# Mutating a minibinder against a bacterial HTH HARE-type protein

The target is a bacterial HTH HARE-type domain-containing protein.

Target sequence: MKPNELFLLYEKEVAEFKLELIRKLSGDADLPGKIRVKRTSNFSMMEVVLKAAGKPLHVTEIIAAVEKEFGVTLDRDSLSSAITKQVRKGKRFVRVAPNTFGLKQT

Starting binder: SMIDEIDNIARQAHTIVANMSGSQAKSVARLLRVTLRMLRRLKRKVKSKDVKRFIRIVMKFLRGLLRYAKREQREYLAEEAANN

Predicted structure:
């Protein structure tokens, strides 16, 4: 396996480790009216995978990457509808081709 | 933090291995073995289960880099022998 491929697997394991650490710290807080850590939003997960890819991705590639990185299965039709609304509002994402989205540039 | 410092070791190792030539593979493999020994000792000394787990993640990655460096060394030596 090439060094850059090994490094991507390493980054994935580090991300999973950090997410588990956050859940553990939140679950160890035994507070009156215990507060669960809310899941990362679909758009935040999408932003992470688009940053990691460094390029626009097709919606199917985004779903696969999110499932791989976060263990969350996204519905394609619901995600496509939600992303399209974000693009129309001029927020977070841009459409570069049919069903293909990238990060809005600063 | 200790996790950030250990992560930086992994990132430096990646850069070194990704940019090495075949003639450097022996030296890089030795560096990786030394680094793995240091991390193994550190893992035994730390109390935190979370830090131990992170050290194991880094060591897994470094062992992968070491296997790659050893393959590059064998290929370099084979090329050198064919030229003699």
């Amino acid at each position: 396996m090439k060094p850059n491929e090994l490094f991507l697997l390493y980054e994935k394991e580090v991300a999973e480790f950090k997410l588990e650490l956050i859940r553990k710290l939140s679950g160890d807080a035994d507070l009156p009216g215990k507060i669960r850590v809310k899941r990362t939003s679909n758009f935040s997960m999408m932003e992470v995978v688009l940053k990691a890819a460094g390029k626009p991705l097709h919606v199917t590639e985004i779903i696969a990457a999110v499932e791989k990185e976060f263990g969350v299965t996204l519905d394609r039709d619901s995600l496509s509808s939600a992303i399209t609304k974000q693009v129309r509002k001029g927020k977070r994402f841009v459409r570069v081709a049919p069903n293909t989205f990238g990060l809005k540039q600063t | 933090s200790m996790i950030d410092e250990i992560d930086n070791i992994a990132r430096q190792a990646h850069t070194i291995v990704a940019n090495m030539s075949g003639s450097q593979a022996k030296s890089v493999a030795r560096l990786l073995r030394v680094t793995l020994r240091m991390l193994r000792r550190l893992k035994r000394k730390v109390k935190s289960k979370d830090v131990k787990r992170f050290i194991r993640i880094v060591m897994k990655f470094l062992r992968g880099l070491l296997r790659y460096a050893k393959r590059e060394q064998r290929e370099y030596l084979a090329e050198e022998a064919a030229n003699n």

None of these binders was made or assayed, so every structure and every effect on binding is a prediction.

## Helices 1 and 2 at the target's Tyr10 and Arg92

The first mutant carries D7Y in binder helix 1, and predicted binding is reduced. The binder's Asp7 hydrogen-bonds to the target's Tyr10, whereas the tyrosine mutant cannot be placed on the target with confidence. Trading a short hydrogen-bond acceptor for a bulky ring probably disrupts that pairing, though there is no reliable structure to confirm it. The starting binder remains the template, the best design so far on which each mutation is made.

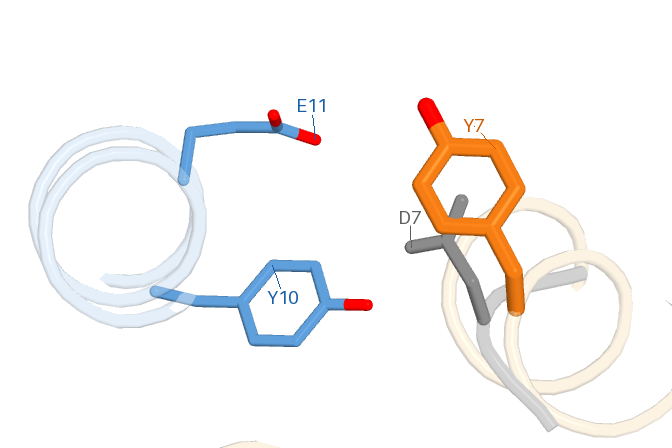
D7Y beside the target's Tyr10 and Glu11, with the old side chain in gray, the new one in orange and target residues in blue. Only one of the repeated predictions is pictured each time, with dashes for its possible hydrogen bonds; the discussion ignores those that don't recur across predictions.

M38E, in helix 2, gives a predicted gain. The binder's Met38 has no consistent partner, while the glutamate lies against the target's Thr40 and Arg92. The arginine's positive charge plausibly suits the carboxylate, despite the target's acidic Glu47 nearby. The binder also shifts its position: its Met2 and Glu5 meet the target's Ile35 and Val37, respectively, and its Gln12 hydrogen-bonds to the target's Ser41. Some of the gain may come from this wider engagement. The mutant becomes the template.

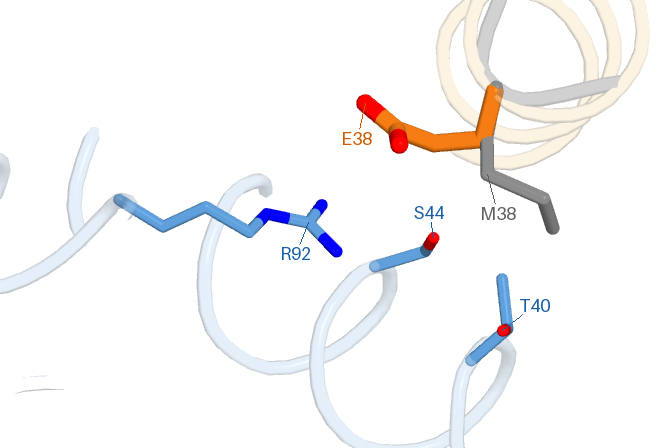
M38E with the target's Thr40, Ser44 and Arg92, the earlier binder superposed on the mutant's pose.

## The target's N-terminus and the surface around Phe70

With R71I in helix 3, predicted binding is essentially unchanged. The binder's Arg71 only grazes the target's Met1, and isoleucine finds no lasting contact, so little seems to be at stake here. Elsewhere the binder's Met2 picks up the target's Val37, without evident benefit. The template keeps Arg71.

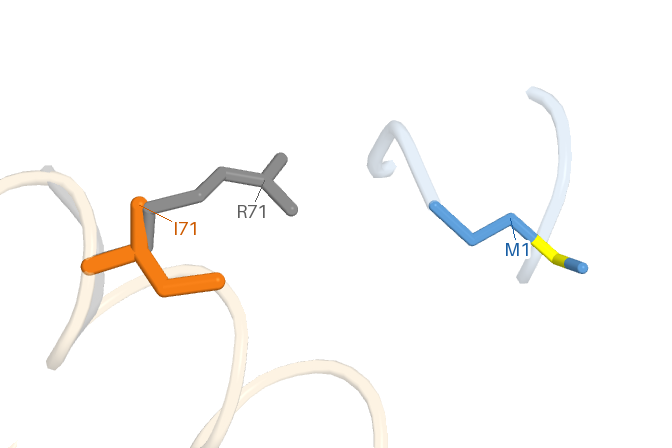
R71I near the target's Met1.

Back in helix 1, V17E is computed to be unfavorable. Both the binder's Val17 and its replacement rest against the target's Pro3, so no lost contact explains the result. A likely cost is that the carboxylate gives up water beside a nonpolar ring that offers nothing to balance its charge. Valine stays.

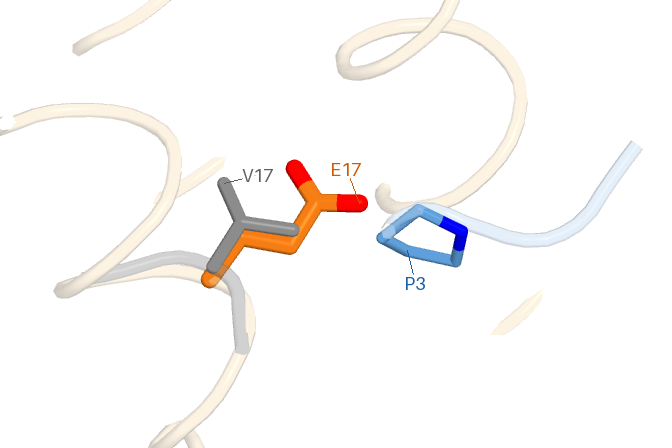
V17E next to the target's Pro3.

L31S, in helix 2, brings a large predicted loss. The binder's Leu31 nestles among the target's Ser44, Met45, Val48 and Phe70, a mostly hydrophobic patch that the small, polar serine fails to engage. The pose moves, and the contacts that the binder's Met2, Glu5 and Gln12 acquired with M38E disappear. This suggests that the leucine anchors helix 2 and thereby helps position helix 1. The mutation is discarded.

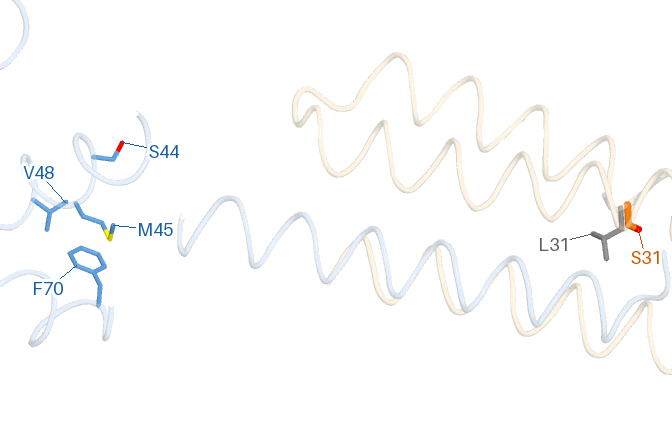
L31S among the target's Ser44, Met45, Val48 and Phe70.

The A13M mutant, altered in helix 1, ranks higher than the template. The binder's Ala13 makes no persistent contact, and methionine only brushes the target's Ser41. More happens elsewhere, as the binder's Met2, Ile9 and Val46 settle against the target's Val37, Thr40 and Leu31, respectively. The longer side chain may therefore help by adjusting how the helices sit, since its own contact explains little. The template now carries A13M+M38E.

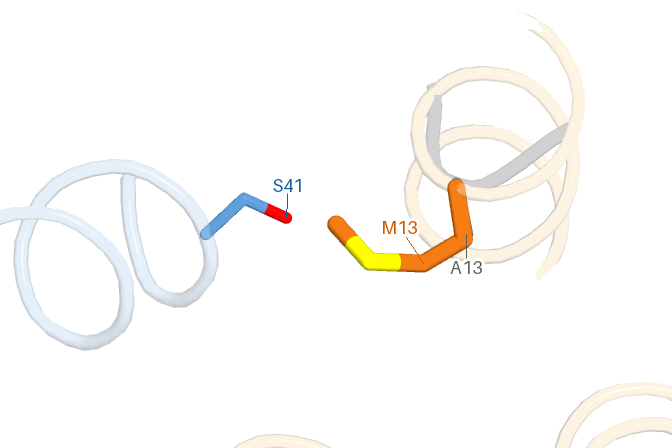
A13M beside the target's Ser41.

For L31Y, the predicted effect is strongly negative. Tyrosine still reaches the target's Ser44, Met45 and Phe70 but loses the leucine's contact with Val48. New contacts appear elsewhere, including the binder's Leu42 with the target's Ile35, yet the binder's Ile9 moves from the target's Thr40 to Val37, and the binder's Gln12 loses its hydrogen bond. Taken with the serine result, this suggests a patch that needs a nonpolar side chain of about leucine's size and shape. Leucine is retained.

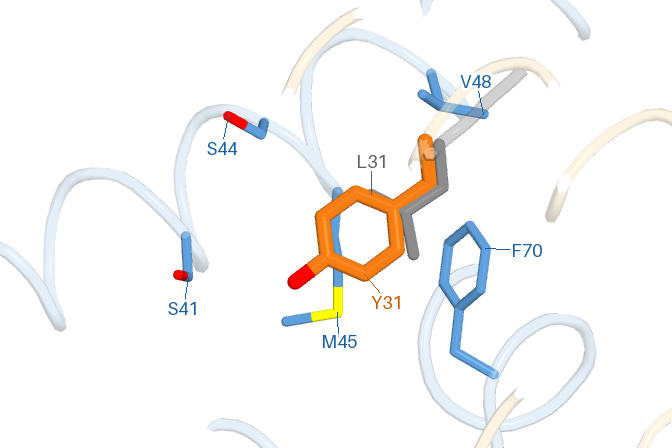
L31Y with the target's Ser41, Ser44, Met45, Val48 and Phe70.

Trimming a helix 1 side chain with V17A leaves predicted binding about the same. Alanine touches the target's Pro3 as valine does, and the binder's Asp50 drifts near the like-charged Asp28 of the target with no clear net penalty. Since a smaller nonpolar residue is tolerated, the earlier trouble with glutamate probably reflects its charge or length. The template is unchanged.

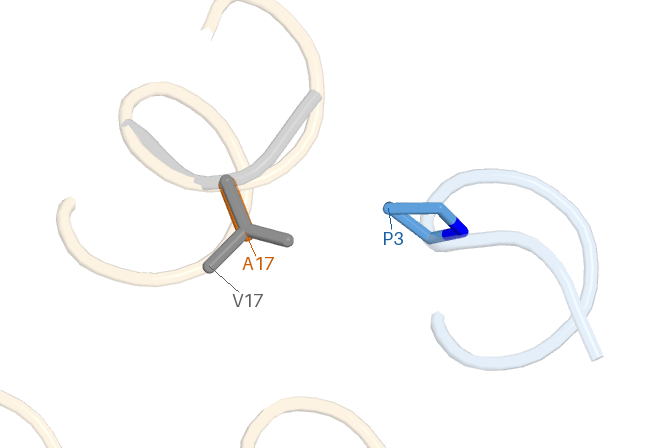
V17A next to the target's Pro3.

G64W, in helix 3, is computed to be roughly neutral. The binder's Gly64 scarcely reaches the target's Leu6, whereas tryptophan lies across both Leu6 and Leu9. In exchange, the binder's Tyr68 leaves the target's Lys2, and the binder's Val46 leaves the target's Leu31. The added hydrophobic packing may simply be offset by those losses, and the mutation is not carried forward.

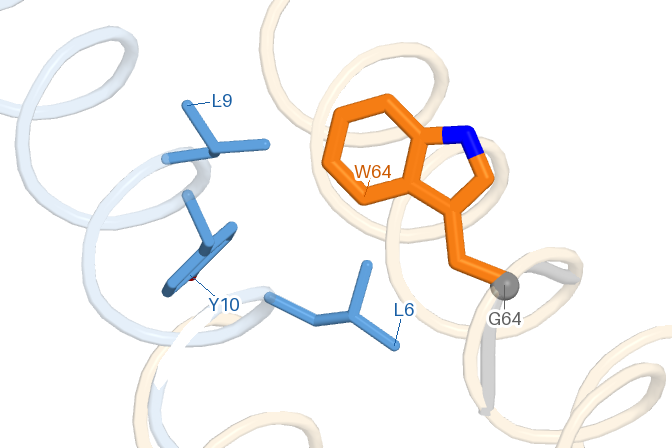
G64W with the target's Leu6, Leu9 and Tyr10.

The S27Y mutant, changed near the start of helix 2, ranks far lower. The binder's Ser27 fits against the target's Glu69 and Phe70 and hydrogen-bonds to the glutamate. Tyrosine keeps both neighbors and extends to the target's Val48 and Ala52, but the hydrogen bond is gone, as is the contact of the binder's Ile9 with the target's Thr40. Covering more surface apparently cannot replace a small, well-placed hydroxyl, so serine stays.

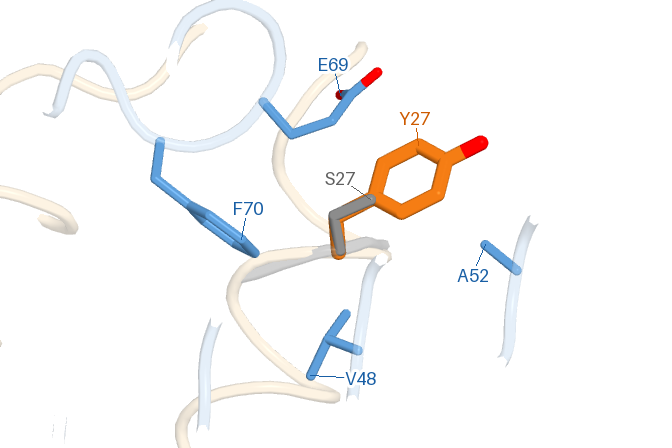
S27Y among the target's Val48, Ala52, Glu69 and Phe70.

## The target's long loop and its flanking helices

Reversing a helix 2 charge with E38K sharply reduces predicted binding. In the current template, the binder's Glu38 forms a salt bridge with the target's Arg92 while sitting near Glu47. Lysine inverts the arrangement, pairing with Glu47 and bringing a positive charge close to Arg92. The binder gains contacts along the target's loop at Pro32, Ile35 and Val37, but its Ile9, Gln24 and Val34 part from the target's Thr40, Glu69 and Glu47, respectively. The two salt bridges seem not to be interchangeable, perhaps because they seat the binder differently. Glutamate is kept.

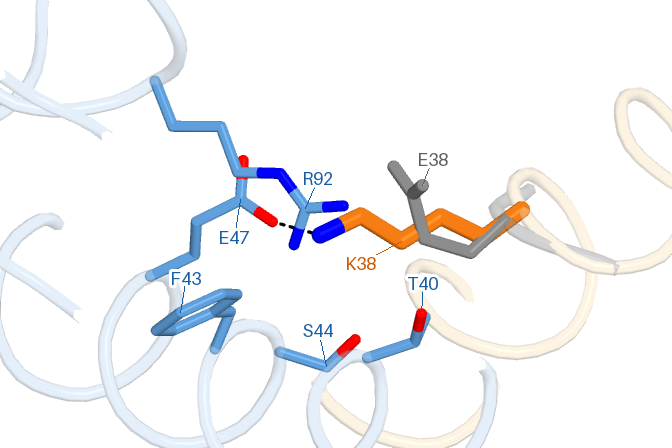
E38K with the target's Thr40, Phe43, Ser44, Glu47 and Arg92.

V51F, in helix 3, produces a predicted loss. The binder's Val51 makes glancing contact with Ala29 in the target's loop, and the larger phenylalanine finds no stable partner. Although the binder's Asp50 gains the target's Phe17, the binder's Ile9, Leu42 and Val46 lose hold of the target's Thr40, Val37 and Leu31, respectively. Accommodating the ring may disturb the fit along the loop, and the template keeps valine.

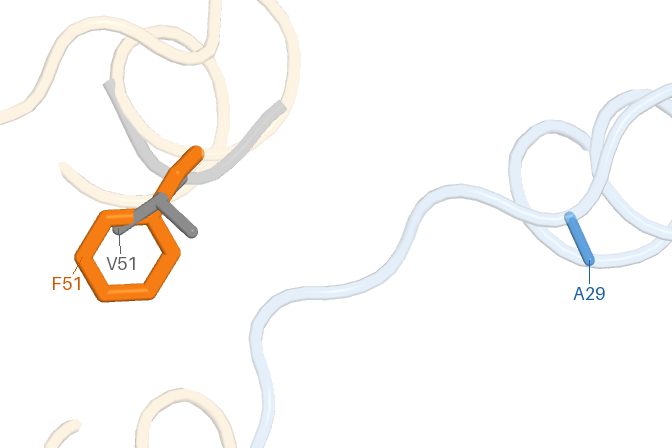
V51F near the target's Ala29.

E5R, early in helix 1, is computed to be highly unfavorable. The binder's Glu5 lies along the target's Val37 and hydrogen-bonds to the backbone of Lys38. Arginine preserves the packing but loses the bond, as expected if the backbone needs an acceptor there. The salt bridge from the binder's Glu38 to the target's Arg92 also goes, along with contacts made by the binder's Ile9 and Val46. Glu5 may help hold the loop in register, and it stays.

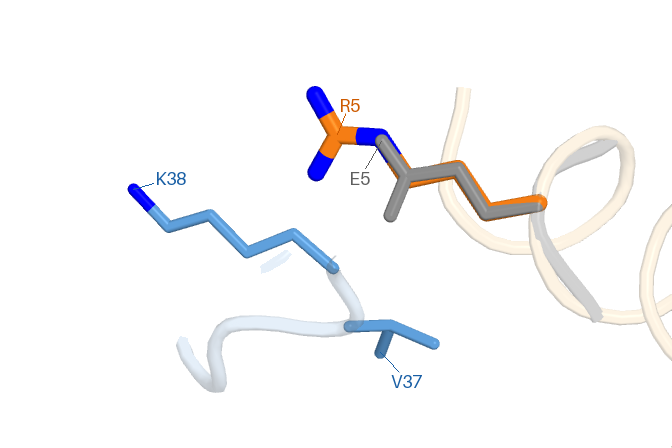
E5R beside the target's Val37 and Lys38.

The predicted effect of D50Y, in helix 3, is negative. The binder's Asp50 touches the target's Leu21 and forms a salt bridge with Lys24. Tyrosine leans on both residues but has no charge to offer the lysine, and the binder's Val46 slips off the target's Leu31. The ion pair appears to be worth more than the aromatic surface, so the mutant is set aside.

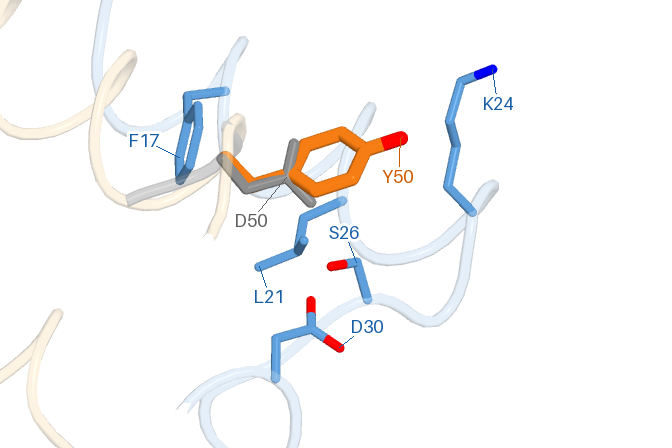
D50Y with the target's Phe17, Leu21, Lys24, Ser26 and Asp30.

At the binder's N-terminus, S1H ranks lower than the template. Neither serine nor histidine holds a consistent contact with the target, so the local picture offers no explanation. The binder's Ile9 and Val46 do separate from the target's Thr40 and Leu31, which hints at an indirect effect. Serine is retained.

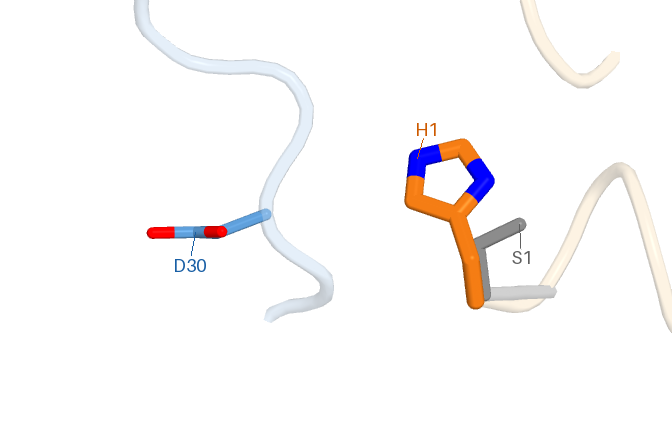
S1H shown with the target's Asp30.

E38M restores the original helix 2 residue, and the predicted loss is large. Methionine touches the target's Thr40 but gives up the glutamate's packing and salt bridge with the target's Arg92. The binder's Leu42 gains the target's Ile35, while the binder's Ile9 loses Thr40. Relieving the repulsion from the target's Glu47 apparently does not compensate. Glutamate stays, having outranked both a neutral and a positive side chain here.

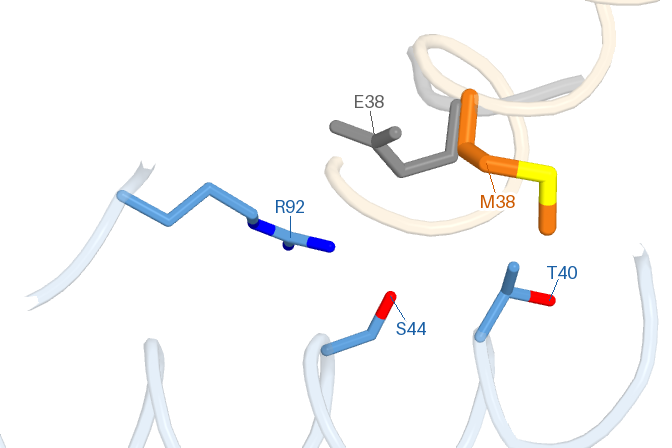
E38M with the target's Thr40, Ser44 and Arg92.

With T35V, also in helix 2, predicted binding is improved. The binder's Thr35 and the valine both just skim the target's Ser44, and the binder's Met2 loses the target's Val37, so the contacts do not account for the gain. Valine replaces a hydroxyl with a methyl at nearly the same size, which might suit a partly buried position or improve the binder's own packing. The mutation is kept.

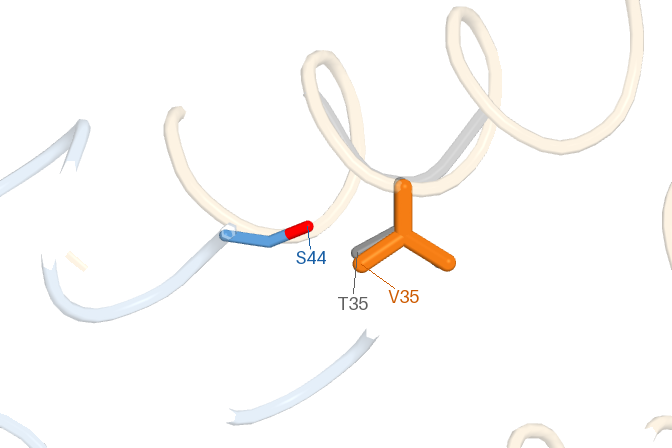
T35V beside the target's Ser44.

## The whole interface

The best design is A13M+T35V+M38E, which ranks far higher than the starting binder and has a confidently predicted interface.

Final binder: SMIDEIDNIARQMHTIVANMSGSQAKSVARLLRVVLRELRRLKRKVKSKDVKRFIRIVMKFLRGLLRYAKREQREYLAEEAANN

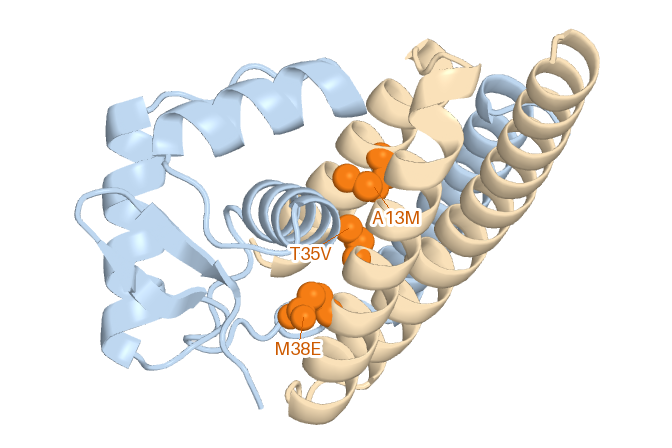
The final complex, with the target in pale blue, the binder in pale orange and the side chains of A13M+T35V+M38E as orange spheres.

The predictions favor a binder that covers the target's N-terminal helix with nonpolar and aromatic side chains. The binder's Ile3, Ala10, Phe54, Ile57, Val58 and Phe61 line the stretch from the target's Leu6 to Phe17, while the binder's His14, Val17, Leu65 and Tyr68 surround Pro3. Salt bridges join the binder's Arg11 and Lys60 to the target's Glu11 and Glu13. Most of these positions are unmutated, so their roles are inferred from the model. The mutants support a small nonpolar residue at binder position 17, a short acceptor at 7 for the target's Tyr10, and an acid at 50 for the target's Lys24.

The largest predicted penalties fall on the other part of the interface. There the favored binder has leucine at 31 for the target's Met45 and Phe70, a small hydroxyl at 27 for the target's Glu69, glutamate at 5 beside the target's Val37 and Lys38, and glutamate at 38 facing the target's Arg92. Methionine at 13 and valine at 35 are also favored, possibly for indirect reasons.

The predictions argue against reversing either glutamate's charge, putting an acid at binder position 17, or replacing the binder's Leu31 with a small polar residue or tyrosine. They also discourage adding aromatic bulk simply to cover more surface: none of the rings introduced here improves predicted binding, and each one that displaces a hydrogen bond or salt bridge reduces it.